# Antibody Fv variants against a biotin carboxyl carrier protein

The target is the biotin carboxyl carrier protein subunit of acetyl-CoA carboxylase from Comamonadaceae.

Target sequence: MKKIHSEISGSVWKVLVQPGQRVLAGEGLLIVESMKMEIPVDAPADGTVREVFVNEGEAVADGQWLVTLD

Starting Fv, numbered sequentially along each chain: VH: EVQLQQSGAELVRAGSSVKMSCKASGYTFTDYFMNWVKQRPGQGLEWIGYISPDDGYIKYNEKFKGKTTLTVDKSSSTAYMQLRSLTSEDSAVYFCARGDILGGASLFDYWGQGTTLTVSS VL: DIQMTQTTSSLSASLGDRVTISCRASQDIDGNLNWYQQKPDGTVKLLIYYASNLYSGVPSRFSGSGSGTDYSLTISNLEQEDIATYFCQQYLISPFTFGGGTKLEIK

This is the structural model for those sequences.
């Protein structure tokens, strides 16, 4: 189990995955808009998405738990 | 109930190091980031950095990166901050503060009582 | 680094008053701002997060507002327990930075 945290504060622009989805290392999980930039949050390793804790349009804070990978 | 219990006041000599602790209880230690904050008399608050107890990820305020080392001990639910090469500028109250209920690191929802550090020459 | 400025360093008001504490950021922080209360004994509590959201357990007489670079904390119906120093803090860009604080006294 791997917890994926935001490294920046901003808002969720896109959620690219859903629970049960398999992902490869480097694959985009979601995109955060911050300082007028679209910043991807990528999978650090291969895995299966267990849970996504945020929705498009929601504010996110630096360090916020976004996704759990198995 | 969430509680952050910090180690006692320290009086240390300039040039030495000190390691202070922050013991967490009342929540799952590995689910929340731990922040450290400095407060000098007559000056505001300065964020030092945070550490994730889960994976050891650390973000430092660049101002403190050469001065401080943040660590955790998962088995005792305790966060540590070491300050090295101490000077009078390091005399302050130091707080630990938990990241908030959103699982974030930047919203400090519970604070320890503070540890007073006095650096003598 | 983003500088946070609280131009009023101390403020005196009467019980029952409405007070407003201002905070200004050196650049747009898009609502990424918190308010904290530090009591005279040194204990610190989170009051408001993301500019305007009331943290759980905080009395409803506290409210936050603002956008861009300008933010405010308002305390309505001032009570004795509100004697404290109030700090704003931005978290858009690391390092997270605090305002210098506004000390509130009741006359």
């Amino acid at each position: 189990m791997k917890k994926i945290h935001s490294e920046i504060s901003g808002s969720v622009w896109k959620v690219l995955v859903q629970p049960g989805q398999r992902v490869l290392a480097g694959e985009g999980l979601l995109i955060v808009e911050s300082m007028k930039m679209e910043i991807p949050v990528d999978a650090p390793a291969d895995g299966t998405v267990r849970e996504v804790f945020v929705n498009e349009g929601e504010a996110v804070a630096d360090g916020q738990w976004l996704v759990t990978l198995d | 109930e969430v509680q952050l219990q910090q180690s006692g006041a320290e009086l240390v000599r300039a040039g030495s190091s000190v390691k202070m602790s922050c013991k967490a209880s009342g929540y799952t230690f590995t689910d929340y980031f731990m922040n450290w904050v400095k407060q000098r008399p007559g000056q505001g608050l300065e964020w030092i950095g945070y550490i994730s107890p889960d994976d050891g990820y650390i973000k430092y305020n660049e101002k403190f990166k050469g001065k401080t080392t943040l660590t955790v001990d998962k088995s005792s639910s305790t966060a540590y901050m070491q300050l090295r090469s101490l000077t009078s500028e390091d005399s302050a109250v130091y707080f630990c503060a938990r990241g908030d209920i959103l699982g974030g690191a930047s919203l400090f929802d519970y604070w320890g009582q503070g540890t007073t550090l006095t650096v003598s020459s | 680094d983003i500088q946070m400025t609280q131009t009023t360093s101390s403020l005196s008001a009467s019980l029952g008053d409405r007070v407003t504490i201002s905070c200004r950021a050196s650049q747009d922080i898009d609502g990424n701002l918190n308010w904290y209360q530090q009591k005279p004994d040194g204990t610190v509590k989170l009051l408001i997060y993301y500019a305007s959201n009331l943290y759980s357990g905080v009395p409803s007489r506290f409210s936050g507002s603002g956008s861009g670079t300008d933010y405010s904390l308002t305390i309505s119906n001032l009570e004795q327990e509100d004697i404290a120093t109030y700090f704003c803090q931005q978290y858009l860009i690391s390092p997270f930075t605090f305002g210098g604080g506004t000390k509130l006294e009741i006359k």

Every structure and outcome here is a model's prediction, and none comes from a lab measurement.

## CDR-H3 and CDR-L3

The first variant combines VH L102H and VL L92H. VH L102 only grazes target Q64, while VL L92 lies against target S9 and M35. The pair is likely a major setback. The model cannot place the variant reliably. Polar histidine may suit the methionine contact less well than leucine, but the two substitutions cannot be judged separately.

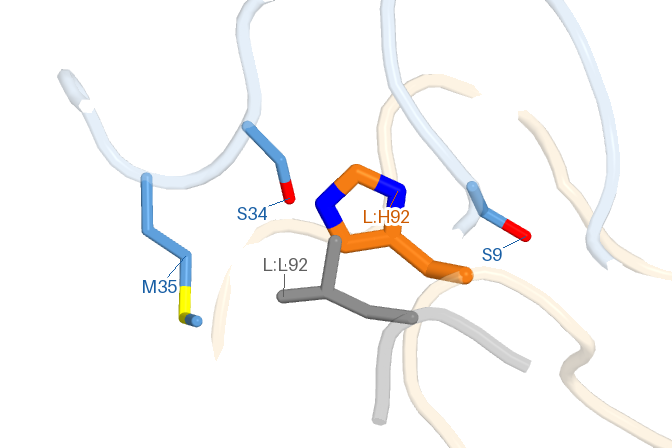
VL L92H near target S9, S34 and M35, with the old side chain in gray, the new one in orange and target residues in blue. The close-ups each come from a single predicted structure, whose polar contacts are dashed; the text counts only contacts that most of the models share.

VL F96N replaces a ring that rests against target D62. Per the model, binding moves sharply downward from the starting design, and no dependable pose emerges. Asparagine could in principle hydrogen-bond to an aspartate, but it gives up nonpolar bulk that may support this part of the site.

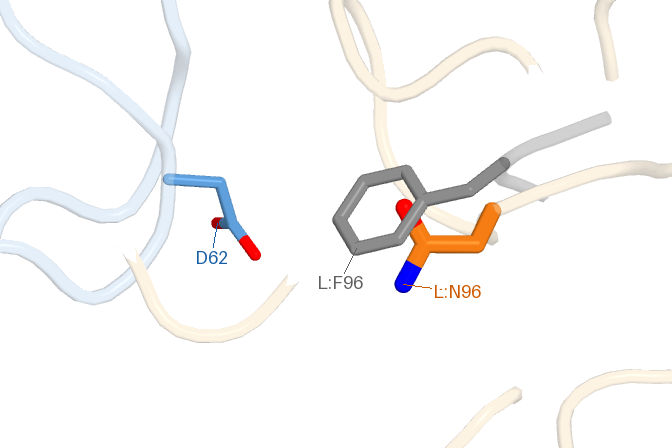
VL F96N beside target D62.

## CDR-H2 at target K3 and D62

VH D54H changes an aspartate that lies against target K3. Built from the starting design, this variant is predicted to be a much weaker binder. Its position on the target is uncertain. Removing a negative charge beside a lysine is a plausible cause.

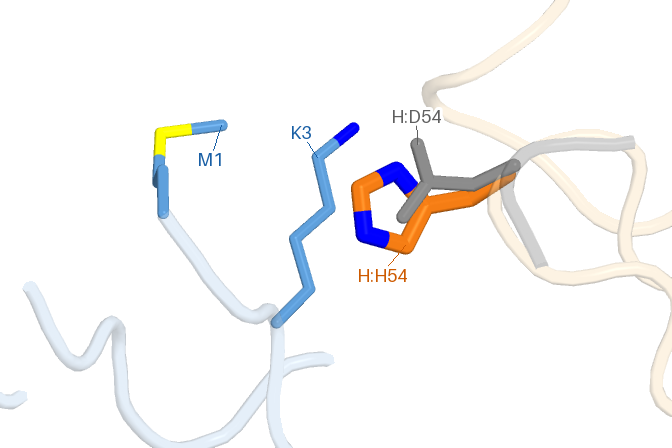
VH D54H near target M1 and K3, with the variant laid onto the earlier design's pose.

VH Y50N shortens a tyrosine that both contacts and hydrogen-bonds to target D62. It would seem that this leaves predicted affinity lower. The model settles on no clear arrangement, and asparagine may simply be too short to reach the aspartate.

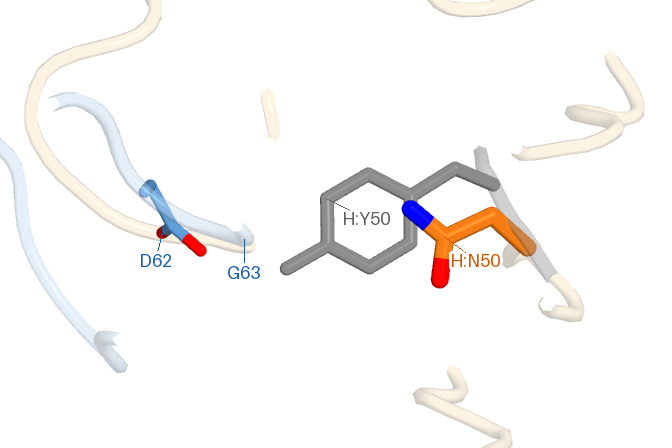
VH Y50N near target D62 and G63.

VH Y50H puts a smaller ring in place of the same tyrosine. Modelled recognition of the target is far poorer than in the starting design, again without a reliable pose. Histidine can donate a hydrogen bond, but it too lacks tyrosine's reach, so a polar ring alone appears insufficient.

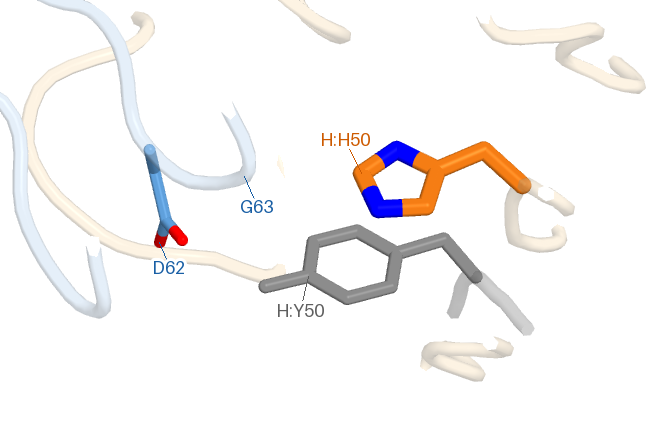
VH Y50H near target D62 and G63.

## CDR-L3 at target D62 and M35

VL F96Y adds a hydroxyl to the ring that meets target D62. Predicted binding deteriorates greatly, and the model cannot dock the variant with confidence. The hydroxyl may crowd the site or be buried without a suitable partner. Together with VL F96N, this suggests that polar groups fit poorly here.

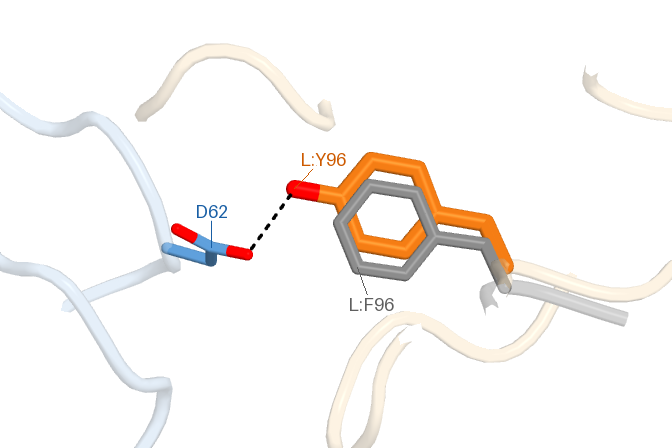
VL F96Y beside target D62.

VL I93K puts a charge where isoleucine touches target M35. It is likely a large step back from the starting design, which remains the best design so far. No trustworthy pose is found. This arrangement may depend on the nonpolar contact with methionine.

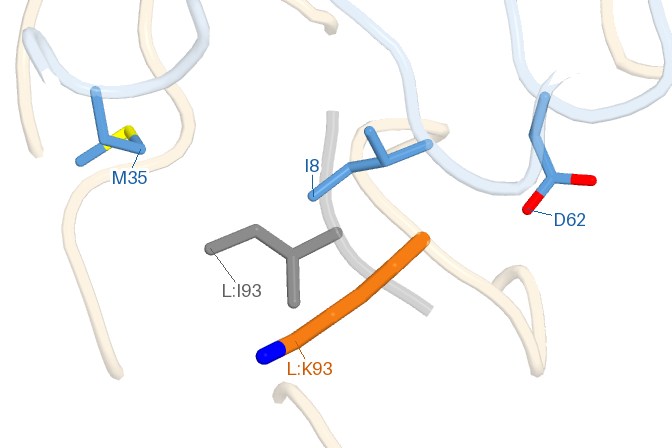
VL I93K near target I8, M35 and D62.

## CDR-H3 and CDR-L2 along target A59 to Q64

The next variant pairs VH A105R with VL Y50V. VH A105 makes a backbone-to-backbone hydrogen bond with target D62, and VL Y50 leans on target A59. Per the model, binding moves upward, and this becomes the best design so far.

The new residues do little directly: VH R105 brushes target A61, and VL V50 has no lasting contact. The pose shifts, however. VH D54 gains a salt bridge with target K3, VH D55 a hydrogen bond to target H5, and VH Y50 one to the target G63 backbone. The VH D31 salt bridge to target K3 disappears, as do the contacts of VH F33 with target H5 and VL Y91 with target A61. The benefit probably comes from this reseating, though neither substitution can be credited alone.

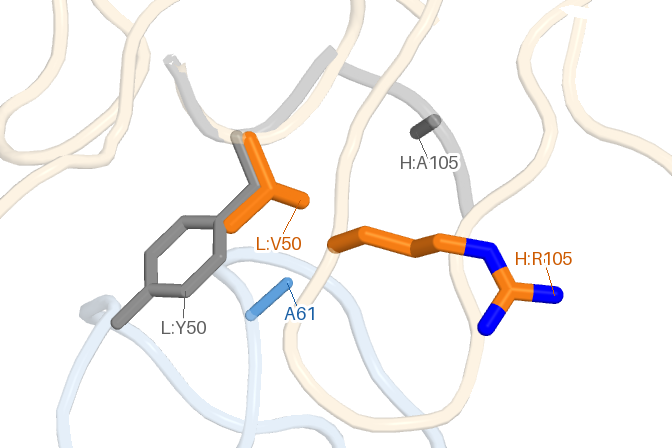
VH A105R and VL Y50V with target A61, the old binder laid onto the new pose.

VH G103P and VH G104L are then added together. Both glycines hydrogen-bond through their backbones to target Q64, and VH G104 also pairs with the target A59 backbone. The variant is expected to bind far more weakly than the best design so far, and its pose is unresolved. Proline restricts the backbone and removes its NH, while leucine adds bulk close to the target. Either could disrupt the loop.

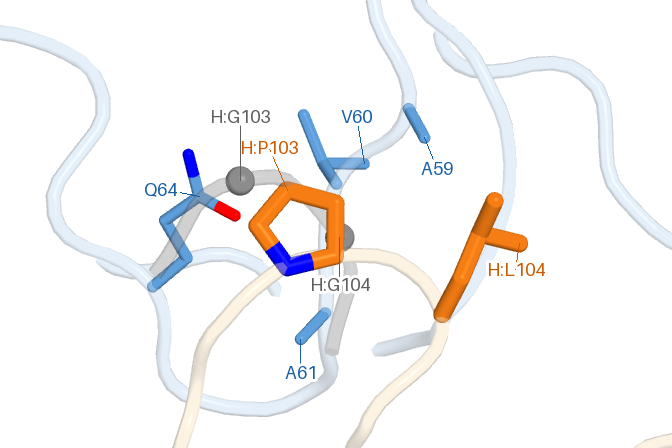
VH G103P and VH G104L near target A59, V60, A61 and Q64.

## The CDR-H2 and CDR-L3 flanks

VH D55Y replaces an aspartate that touches target K3 and hydrogen-bonds to target H5. It would seem to leave modelled affinity lower. The tyrosine keeps both interactions and also lies against target H5, while the backbones of VL L92 and VL S94 gain bonds to target S9 and D62, respectively. However, VH Y50 loses its hydrogen bonds to target D62 and G63, and VH F33 leaves target G63. These losses, with less negative charge near the lysine, may outweigh the gains.

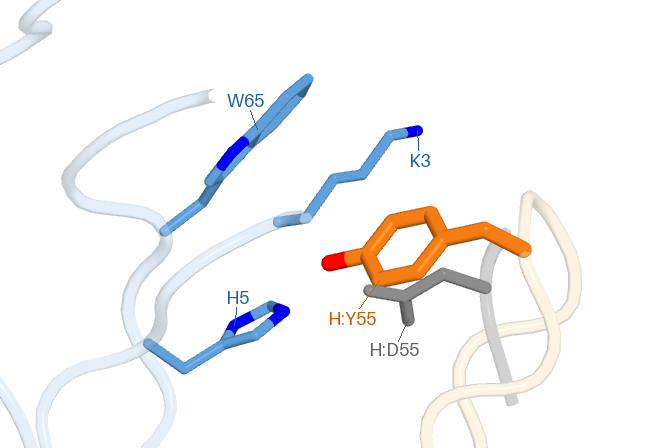
VH D55Y near target K3, H5 and W65.

VL I93K returns, now on the design carrying VH A105R and VL Y50V, where the isoleucine still touches target M35. Predicted recognition is intact, at about the level of the best design so far, and the substitution is not kept. The lysine merely skims target D62. New backbone bonds from VL L92 to target S9 and VL S94 to target D62 may offset the lost methionine contact and the lost bond from VH Y50 to target G63. A substitution's cost evidently can depend on the design that receives it.

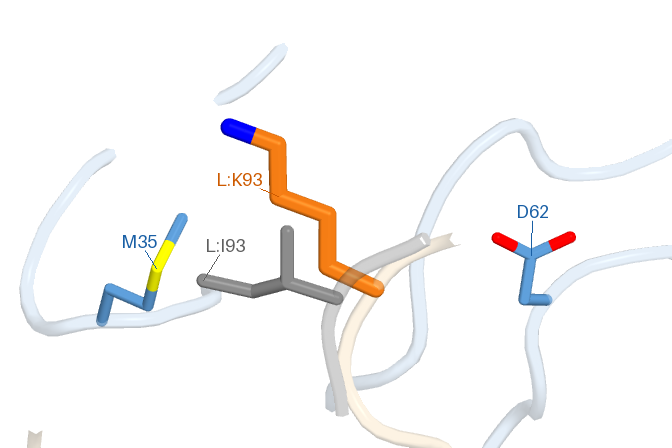
VL I93K near target M35 and D62.

## The loops around target A59, D62 and Q64

VH G104D alters only the glycine whose backbone bonds to target A59 and Q64. Computed binding deteriorates severely, and the model offers no convincing complex. This position may have no room for a side chain or may need a conformation that glycine adopts easily. Either would also fit the earlier variant containing VH G104L.

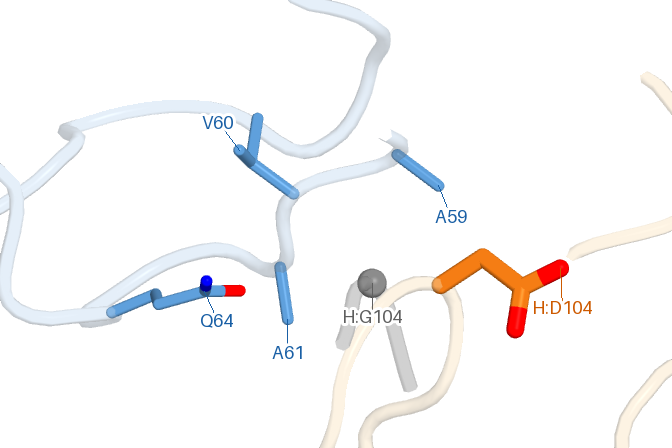
VH G104D near target A59, V60, A61 and Q64.

VH Y50R replaces the tyrosine that now hydrogen-bonds to target D62 and the target G63 backbone. It is likely an improvement and joins the best design so far. Arginine forms a salt bridge with target D62 and a hydrogen bond to that residue's backbone. VH K59 trades its contacts with target D62 and the target E7 backbone for a salt bridge with E7. VL Y91 regains target A61 and VL I93 meets target I8, while VH F33 leaves target G63.

Arginine seems to supply the reach that asparagine and histidine lack, plus a complementary charge, although those two were tried in the starting design.

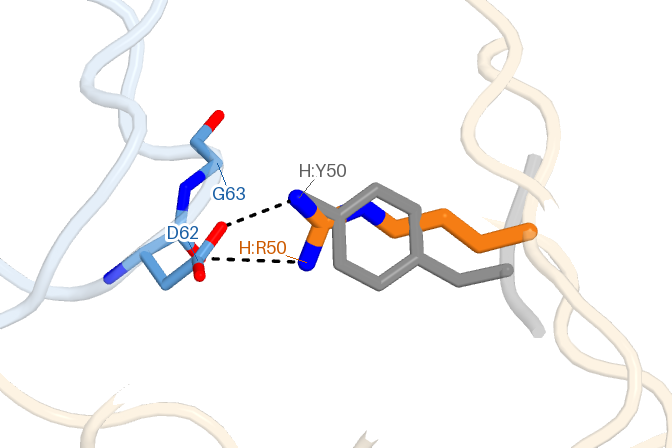
VH Y50R near target D62 and G63.

VH G103L and VL Y91T come next as a pair. The glycine backbone bonds to target Q64, and the tyrosine touches target A61 while its backbone bonds to target S9. Per the model, binding moves steeply downward. Threonine keeps the backbone bond but loses target A61, and leucine makes only a glancing contact with target A59. The bonds from VH G103 and VH G104 vanish, and VH I101 moves from target G63 to A61. Added contacts of VH F33 with target G63 and VH R50 with target D62 do not compensate. CDR-H3 appears displaced, but either substitution could be responsible.

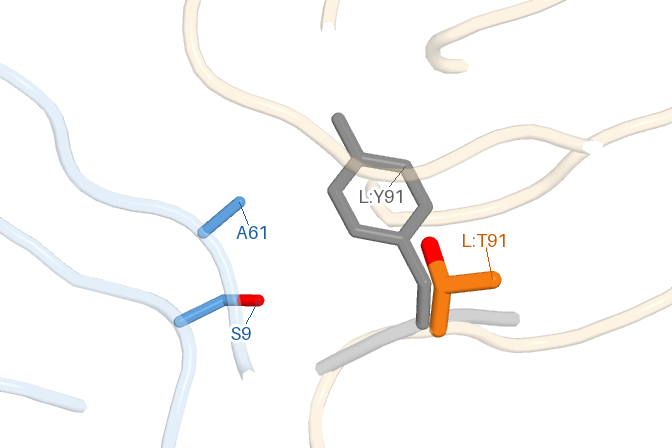
VL Y91T near target S9 and A61.

VL F96L changes the ring against target D62 to a smaller nonpolar side chain. This variant is predicted to be the stronger binder and becomes the best design so far. Leucine has little contact with target D62, but VH R50 now nestles against that aspartate and VL S94 gains a hydrogen bond to it. Leucine may make room for these neighbors while avoiding the polarity of asparagine or tyrosine, which were tried before VH R50 was present.

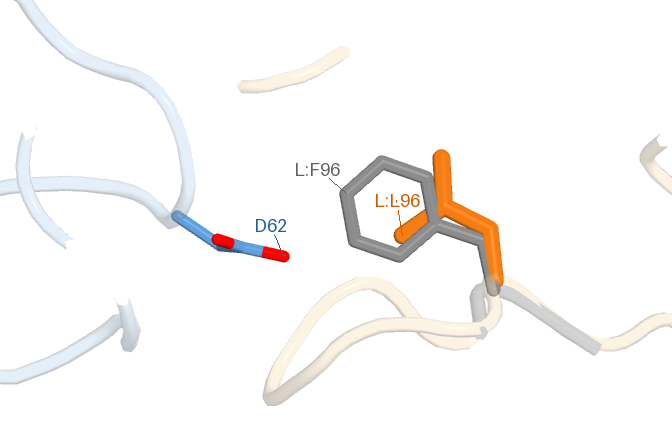
VL F96L beside target D62.

## CDR-H3 and the neighboring VL loops

VH G103R adds a long side chain to a glycine whose backbone bonds to target Q64. It would seem to leave predicted affinity about where it was, so glycine stays. Arginine preserves the bond, although VL L92 loses a backbone bond to target S9. This position can apparently accept a side chain if its backbone interaction survives.

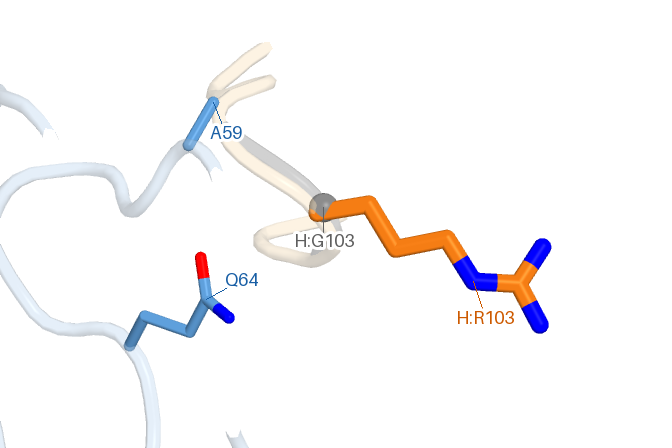
VH G103R near target A59 and Q64.

VH R105A and VL V50Y restore two starting residues. The arginine lightly touches target A61, and the valine has no persistent contact. Modelled recognition is much poorer than in the best design so far, with no secure pose. Such sparse contacts do not explain the drop. One or both positions may instead govern how the loops sit on the target.

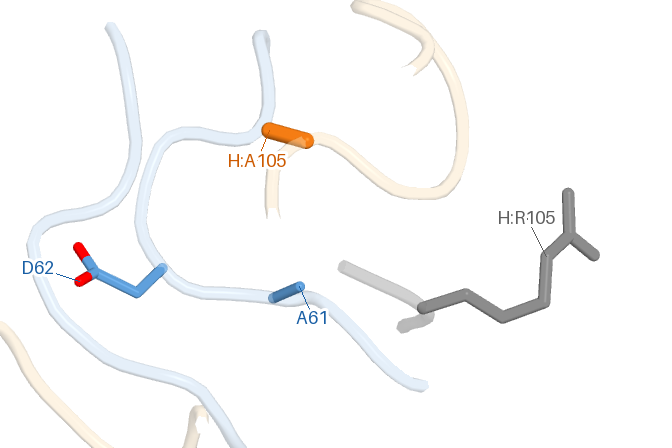
VH R105A near target A61 and D62, with the variant laid onto the earlier design's pose.

VH I101D is combined with VL L92Y. The isoleucine covers target G63 and Q64, while the leucine touches target S9 and M35 and bonds to S9 through its backbone. Predicted binding deteriorates markedly, and the model cannot position the variant reliably. Aspartate brings a negative charge toward the loop carrying target D62, and tyrosine may crowd target S9, but their effects cannot be separated.

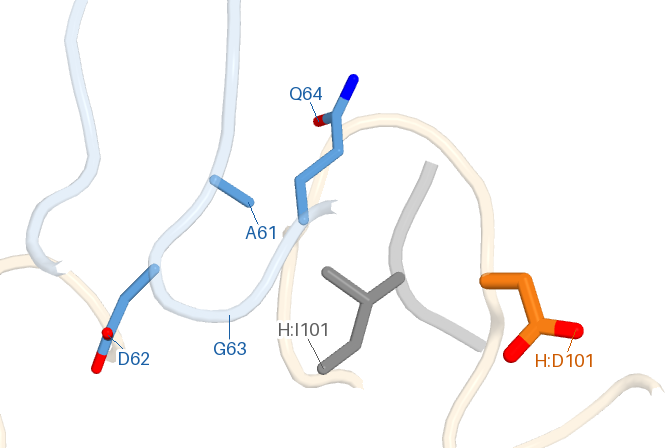
VH I101D near target A61, D62, G63 and Q64, with the variant laid onto the earlier design's pose.

## What the target wants from a binder

The best design overall carries VH Y50R, VH A105R, VL Y50V and VL F96L. It is predicted to bind far better than the starting design, with a confidently modelled interface.

Final sequence: VH: EVQLQQSGAELVRAGSSVKMSCKASGYTFTDYFMNWVKQRPGQGLEWIGRISPDDGYIKYNEKFKGKTTLTVDKSSSTAYMQLRSLTSEDSAVYFCARGDILGGRSLFDYWGQGTTLTVSS VL: DIQMTQTTSSLSASLGDRVTISCRASQDIDGNLNWYQQKPDGTVKLLIYVASNLYSGVPSRFSGSGSGTDYSLTISNLEQEDIATYFCQQYLISPLTFGGGTKLEIK

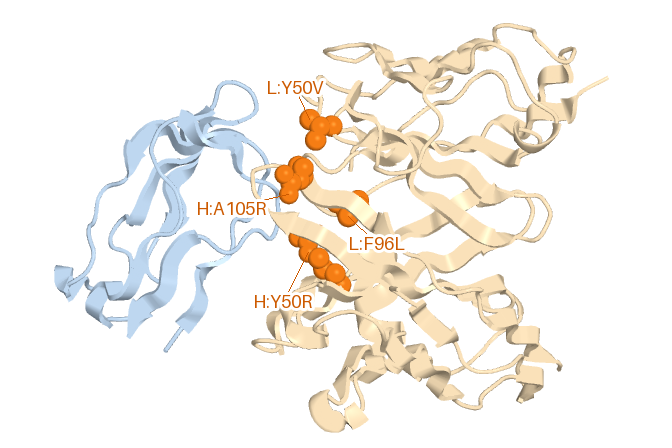
The whole final complex, with the target in pale blue, the binder in pale orange and side chains that differ from the start as orange spheres.

The predictions favor a site organized around target D62, with a long, positive arginine at VH 50, hydrogen bonds from VL S94 and a modest nonpolar side chain at VL 96. They also favor complementary charges nearby: VH D54 and VH D55 beside target K3 and H5, and VH K59 opposite target E7. VH F33 and VH Y57 add aromatic contacts with target H5.

Backbone bonds hold CDR-H3 to target A59 and Q64, and CDR-L3 to target S9. Glycine is favored at VH 104, whereas VH 103 tolerates arginine. The best design also keeps the contacts of VH I101 with target G63 and Q64, VL Y91 with target A61, VL L92 with target M35 and VL I93 with target I8. VH R105 and VL V50 are best retained together, despite touching the target so little.

The predictions argue against short polar residues at VH 50, polar groups at VL 96, loss of the acids at VH 54 and 55, and changes that break the backbone bonds of CDR-H3. Because tolerance can change with the pose, each substitution needs judging in the design that will carry it.